Designing a minibinder against a RimJ/RimL family acetyltransferase

One valine on a target helix lay where two helices and a strand of the starting binder met. The target was a RimJ/RimL family protein N-acetyltransferase from Sphingobacteriaceae, possibly one domain of it, and the binder had 82 residues. Nothing was measured experimentally: all structures and binding effects were computed.

Target sequence: MAIQLETDRLILKQFSEEDAAYLFELNNDPDVTRYVGEGAYKSIDDVRNFIKNYNQYEQYAQGRLNMFNKQTGEYIGWCGLKYLADKNYSDLGYRLLKRHWGKGYATEAAIACLDYGFKVLNLDKIIGTAMKENTASINVFKKLGLKYSHDNDCGEQPGVVYVITKENWGM

Starting binder: DALARFLRALLRQRLRNSRTRAARRYARRALASIDDLTPDERKKILSRMLSPNGVDEVEFPPSGTIAIGHRRGDKTKIIFDE

Backbone model:
Amino acid sequence: MAIQLETDRLILKQFSEEDAAYLFELNNDPDVTRYVGEGAYKSIDDVRNFIKNYNQYEQYAQGRLNMFNKQTGEYIGWCGLKYLADKNYSDLGYRLLKRHWGKGYATEAAIACLDYGFKVLNLDKIIGTAMKENTASINVFKKLGLKYSHDNDCGEQPGVVYVITKENWGM
Amino acid sequence: DALARFLRALLRQRLRNSRTRAARRYARRALASIDDLTPDERKKILSRMLSPNGVDEVEFPPSGTIAIGHRRGDKTKIIFDE
Repeated sequence: MAIQLETDRLILKQFSEEDAAYLFELNNDPDVTRYVGEGAYKSIDDVRNFIKNYNQYEQYAQGRLNMFNKQTGEYIGWCGLKYLADKNYSDLGYRLLKRHWGKGYATEAAIACLDYGFKVLNLDKIIGTAMKENTASINVFKKLGLKYSHDNDCGEQPGVVYVITKENWGM
Repeated sequence: DALARFLRALLRQRLRNSRTRAARRYARRALASIDDLTPDERKKILSRMLSPNGVDEVEFPPSGTIAIGHRRGDKTKIIFDE
């Protein structure tokens, strides 16, 4: 494991096969996946195979990072960058267990990921995408300073793209 | 080692988004020589790459920690596991 981010309350670290059960629980909660258009994993082994084939860290110094509470060790969800090679830019994403919503964890982790993307990777811009009806996710984008750019469907659902640039991040 | 793997991925990213010939030339040269560099030389390259972007502090304890300040006063650390 090459990269780990630390915030006031969180440790962000790479997906690991030993943590596969956490990601399985996260992606198999219908309340969590309501706005992401993904099916549940069939097994924890399918999650391990996903993690084994996840190449964002080595190829791009990017990738989603599991979030753990720094004091208790409790799993919260994930947050991170994903390089979209076919588009030549990166997206910011996050997904939290429902019991951890409303505590500012998504915003806290996303600030660290944007700092990393702009200050360490020197990225020009980072996007966020969400279904139009996912107002909670869009509000996090707005708190982070992302600006509406255009509409773009998320699978079969209407969606939006928000954007932030290195210049607007500061900085 | 972990620092070398990270630095290689970082340099490839900088090549993809560099806007000047000088920045691309620097990244290509660093990438070509990375396996011949000592750990201290790799740390110096990383520090040079981060300094222009306002990284508040760079620490290289045995774990290879990088600390990043952000605009709300909190600090973010990047930790290399060597």

Each variant was built on and compared with the best design so far, called the reference. All changes were in the binder.

1. Changing Phe6 to Lys, His70 to Tyr and Arg71 to Gln put the variant far behind the reference in predicted affinity. Phe6, in helix 1, had rested against target Ala61 and Tyr116, and His70, in strand 2, against target Asp115. Loop residue Arg71 had no lasting partner. No reliable complex emerged, possibly because lysine brought a charge into a hydrophobic contact.

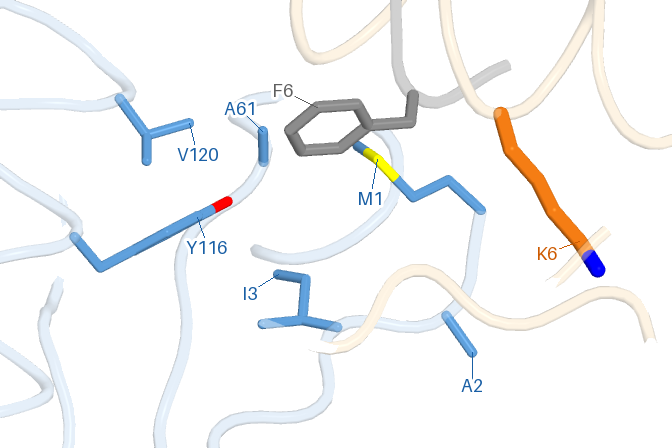
Phe6 to Lys near target Ala61 and Tyr116, with the old side chain gray, the new one orange and target residues blue. Each close-up shows one of several predicted models, with close polar atoms joined by dashes; the text counts only contacts that most of the models share.

2. Consider Ile78 to Thr and Phe80 to Trp, both in strand 3: predicted affinity was lowered. Ile78 had covered target Leu5, Tyr116 and Val120, while Phe80 only grazed target Ala2. Neither replacement held a contact, and the binder shifted, losing hydrogen bonds to target Leu121 and Asn122 despite gains elsewhere. Threonine was probably too small and polar for this patch.

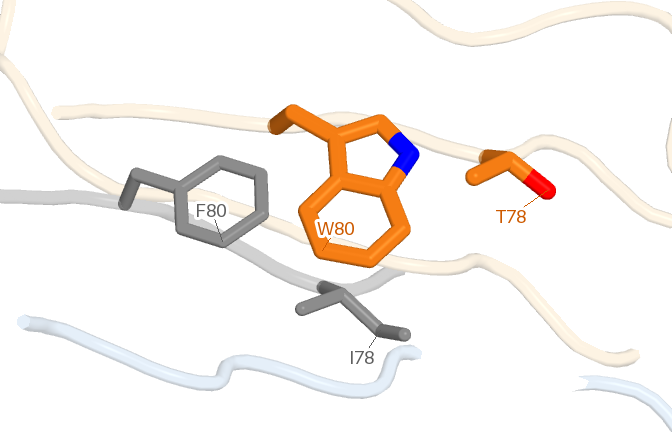
Ile78 to Thr and Phe80 to Trp, with the old binder laid onto the new pose.

3. With Ala9 to Ser and Arg14 to Asn in helix 1, computed affinity worsened. Packing between position 9 and target Ala61 faded. Arg14 had hydrogen-bonded to the target backbone at Val120 and Leu121, whereas asparagine, perhaps too short, merely brushed target Asn122.

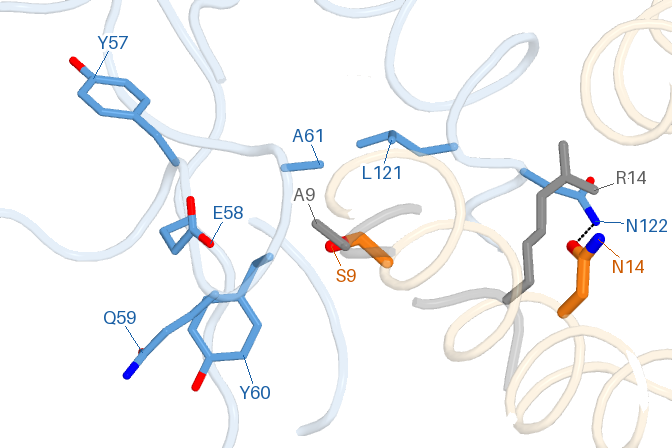
Ala9 to Ser and Arg14 to Asn near target Ala61, Leu121 and Asn122.

4. Incorporating Arg16 to Glu, Asn53 to Ala and Ile68 to Val reduced modelled affinity. Position 16, in helix 1, let go of target Tyr60 and Tyr83. Ala53, in a loop, still touched target Lys119 but lacked the amide's hydrogen bonds to that residue's backbone and to target Asn122. New packing between Val68, in strand 2, and target Lys119 apparently did not compensate.

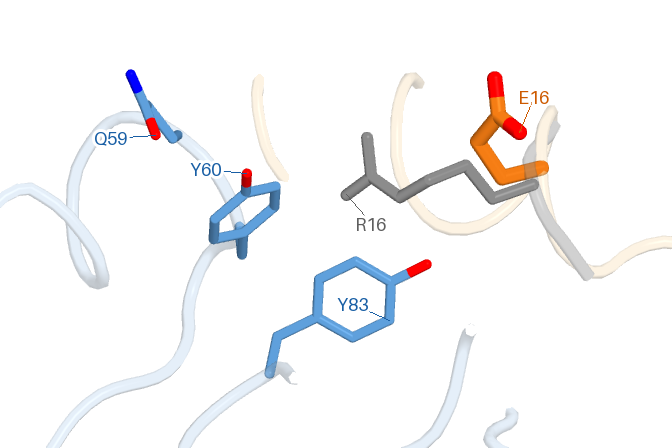
Arg16 to Glu near target Tyr60 and Tyr83.

5. The variant with Arg14 to Glu, Val55 to Lys and Ile78 to Gln was predicted to trail the reference badly. It could not be placed reliably. Arg14 had bonded to the target backbone, loop residue Val55 had leaned on target Lys119, and Ile78 had covered hydrophobic side chains. Putting lysine beside lysine, or an amide on a greasy patch, could each have hurt.

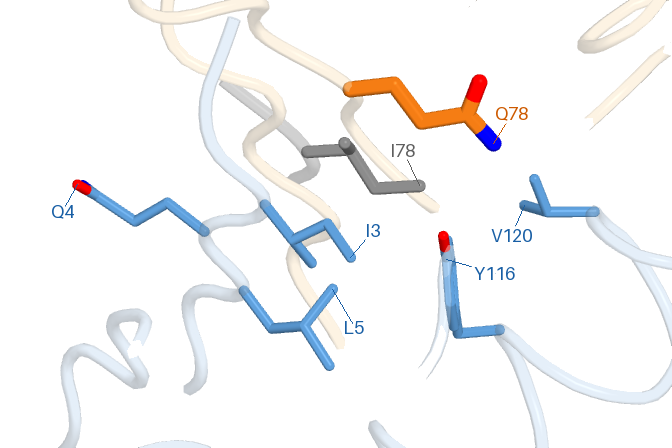
Ile78 to Gln near target Leu5, Tyr116 and Val120.

6. Take Gln13 to Tyr, Asn53 to Glu and Arg71 to Phe: expected affinity fell sharply. Gln13, in helix 1, had hydrogen-bonded to target Gln62 and touched target Leu123, while Arg71 had no steady partner. No dependable structure resulted. One suspect was Glu53, whose carboxylate could not donate a hydrogen bond to the target backbone as asparagine could.

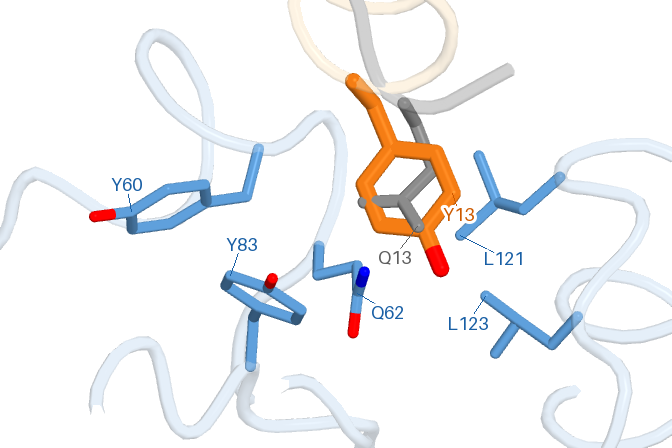
Gln13 to Tyr near target Tyr60, Gln62 and Leu123.

7. With Phe6 to Leu, Arg19 to Gln and Leu50 to Gln, predicted affinity worsened greatly. The binding geometry became uncertain. The changes removed the ring beside target Tyr116, the loop charge paired with target Asp124, and the helix 3 leucine against target Val120, so any of them might have mattered.

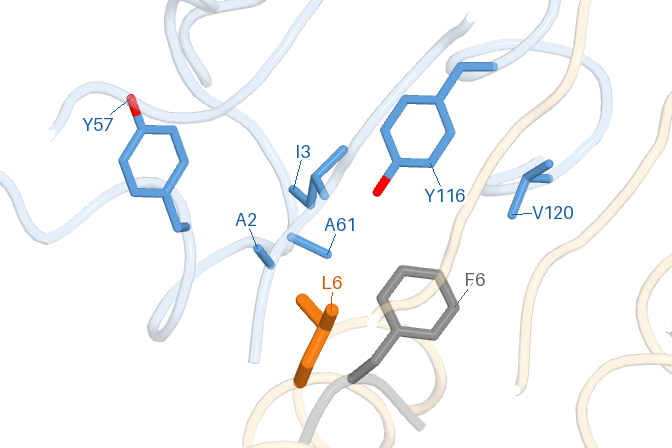
Phe6 to Leu near target Ala61, Tyr116 and Val120.

8. Incorporating Arg5 to Tyr, Phe6 to Ala and Arg16 to Tyr, all in helix 1, cut computed affinity steeply. Arg5 had only skimmed target Glu58, whereas Arg16 had lain against target Tyr60 and Tyr83. Like both earlier variants lacking Phe6, this one gave no convincing complex. That suggested the ring mattered, although it was never changed alone.

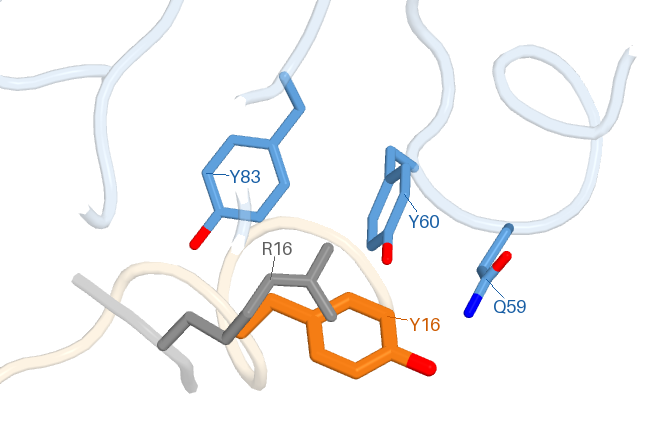
Arg16 to Tyr near target Tyr60 and Tyr83.

9. Changing Asn53 to Phe, Arg72 to Asp and Lys77 to His left predicted binding behind the reference. Phe53 touched target Lys119 and Asn122 without the former hydrogen bonds, suggesting bulk was a poor substitute. Loop position 72 lost target Ile111. His77, in strand 3, kept the backbone pairing with target Glu6 but lost the accompanying packing.

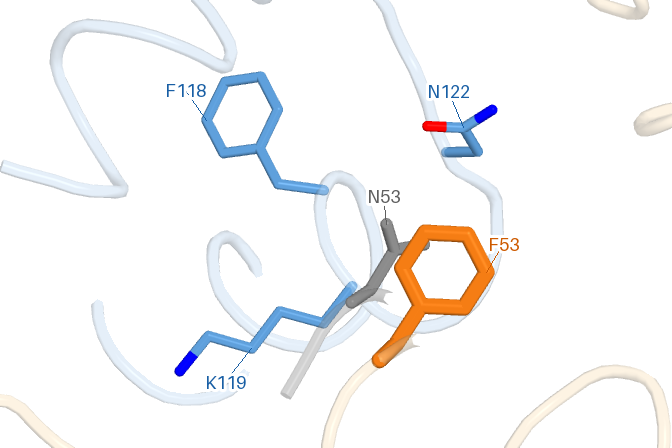
Asn53 to Phe near target Phe118, Lys119 and Asn122.

10. Consider Gln13 to Phe and Thr76 to Leu: predicted affinity was raised. Position 13 traded its hydrogen bond to target Gln62 for a seat among target Tyr60, Tyr83, Leu121 and Leu123. In strand 3, position 76 kept target Leu5 and exchanged Ala112 for Asp115 and Tyr116. Both changes plausibly buried more nonpolar surface, and both were carried forward in the new reference.

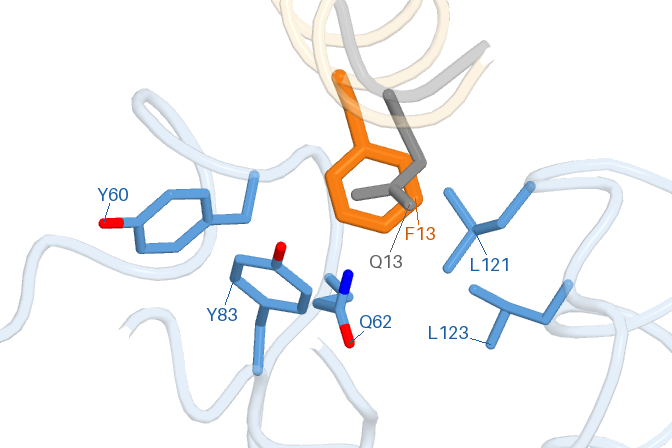
Gln13 to Phe near target Tyr60, Tyr83, Leu121 and Leu123.

11. With Ala9 to Arg, Arg14 to Trp and Arg16 to Met, computed affinity improved. Arg9 formed a salt bridge with target Glu58 and a hydrogen bond to the backbone of target Met1, perhaps the main gain. Trp14, also a hydrogen-bond donor, preserved the bond to the backbone of target Val120. Met16 gave up bonds to target Tyr83 and Ala85 and settled against Tyr60. All three changes entered the reference.

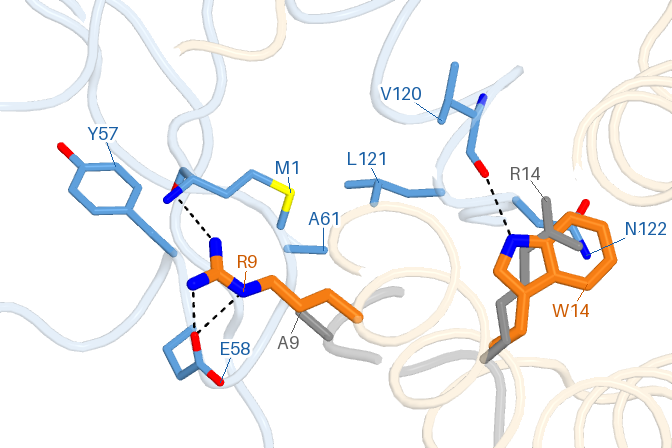
Ala9 to Arg and Arg14 to Trp near target Met1, Glu58, Val120 and Asn122.

12. Incorporating Asn17 to Leu, Arg19 to Tyr and Leu76 to Lys reduced expected affinity. At the end of helix 1, position 17 swapped hydrogen bonds with target Tyr83 and Asn88 for packing against Asn122 and Leu123. Neutral Tyr19 lost the salt bridge to target Asp124, and Lys76 left target Leu5, Asp115 and Tyr116 for Ala112. Both polar and nonpolar losses may have contributed.

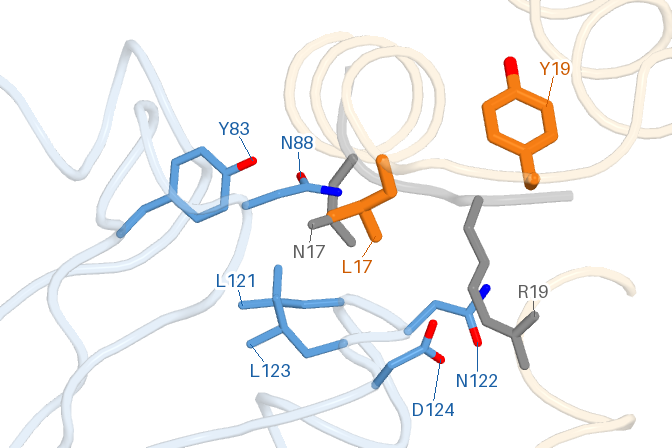
Asn17 to Leu and Arg19 to Tyr near target Tyr83, Asn122 and Asp124.

13. The variant with Leu10 to Glu, Arg19 to Met and Asn53 to Asp came out far behind the reference in predicted binding. No trustworthy arrangement was found. Leu10, in helix 1, had nestled against target Val120 and Leu121, a likely poor home for a charge. Met19 could not form the salt bridge to target Asp124, and Asp53 lacked the amide's donor group.

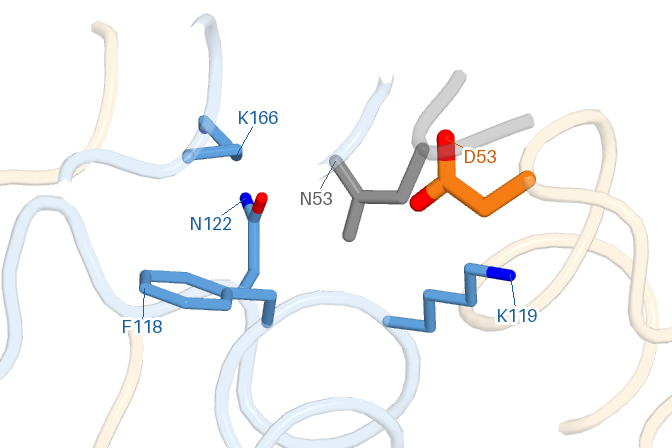
Asn53 to Asp near target Lys119, Asn122 and Lys166.

14. Take Ala2 to Val, Phe13 to Gly and Ile68 to Leu: modelled affinity dropped heavily. Val2, early in helix 1, gained packing with target Met1, and Leu68 engaged target Asp115 and Lys119. Glycine, however, vacated the target's tyrosine and leucine pocket and may have loosened the helix, probably outweighing those gains.

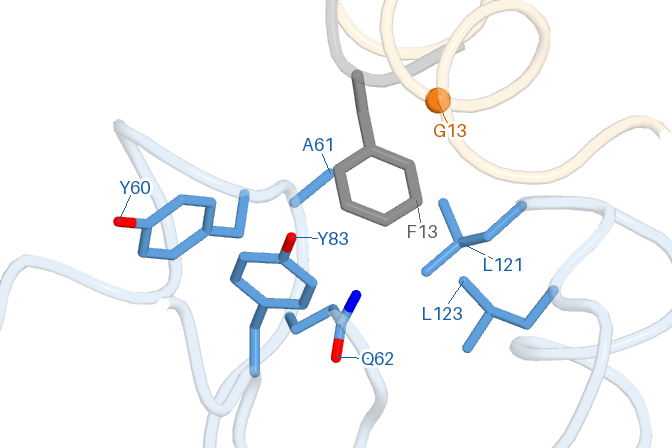
Phe13 to Gly near target Tyr60, Tyr83, Leu121 and Leu123.

15. With Arg5 to Glu, His70 to Asp and Phe80 to Leu, predicted affinity improved. Asp70 formed a salt bridge with target Lys119, which histidine had hardly reached, a plausible source of the gain. Glu5 bonded to the backbone of target Met1, though it sat near the like charge of target Glu58. Position 80 remained peripheral. All three changes were kept.

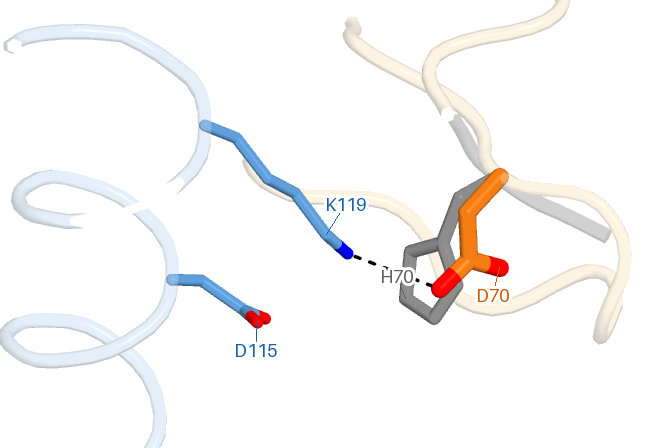
His70 to Asp near target Asp115 and Lys119.

Variant 15 was the best overall and was predicted to bind far better than the start. It combined the changes from variants 10, 11 and 15.

Final binder: DALAEFLRRLLRFWLMNSRTRAARRYARRALASIDDLTPDERKKILSRMLSPNGVDEVEFPPSGTIAIGDRRGDKLKIILDE

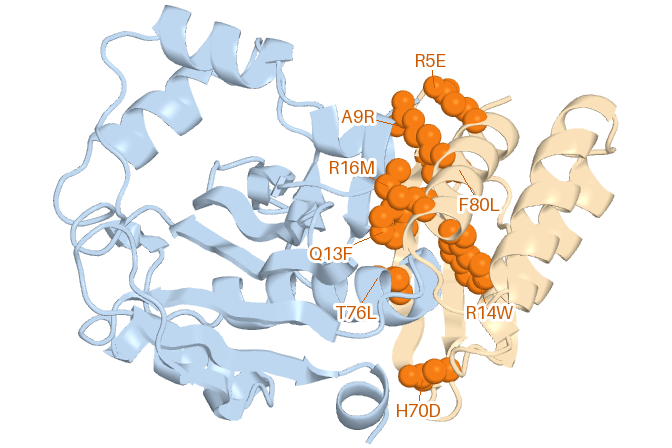
The final complex, with the target pale blue, the binder pale orange and side chains that differ from the start as orange spheres.

The predictions favored a hydrophobic center: binder Phe6 and Ile78 against target Tyr116, binder Leu10 and Leu50 against target Val120, and binder Phe13 among target Tyr60, Tyr83, Leu121 and Leu123. Leucine suited binder position 76, on a strand whose backbone paired with the target's N-terminal strand.

Around that center, they favored complementary charges, with binder Arg9, Arg19 and Asp70 facing target Glu58, Asp124 and Lys119 respectively, and donors at binder positions 14 and 53 able to reach the target backbone. Since changes always came in groups, these individual roles remained inferences. On that evidence, the things to avoid were shrinking the central hydrophobic side chains or making them polar, removing the charge at binder position 19, and replacing the amide of binder Asn53.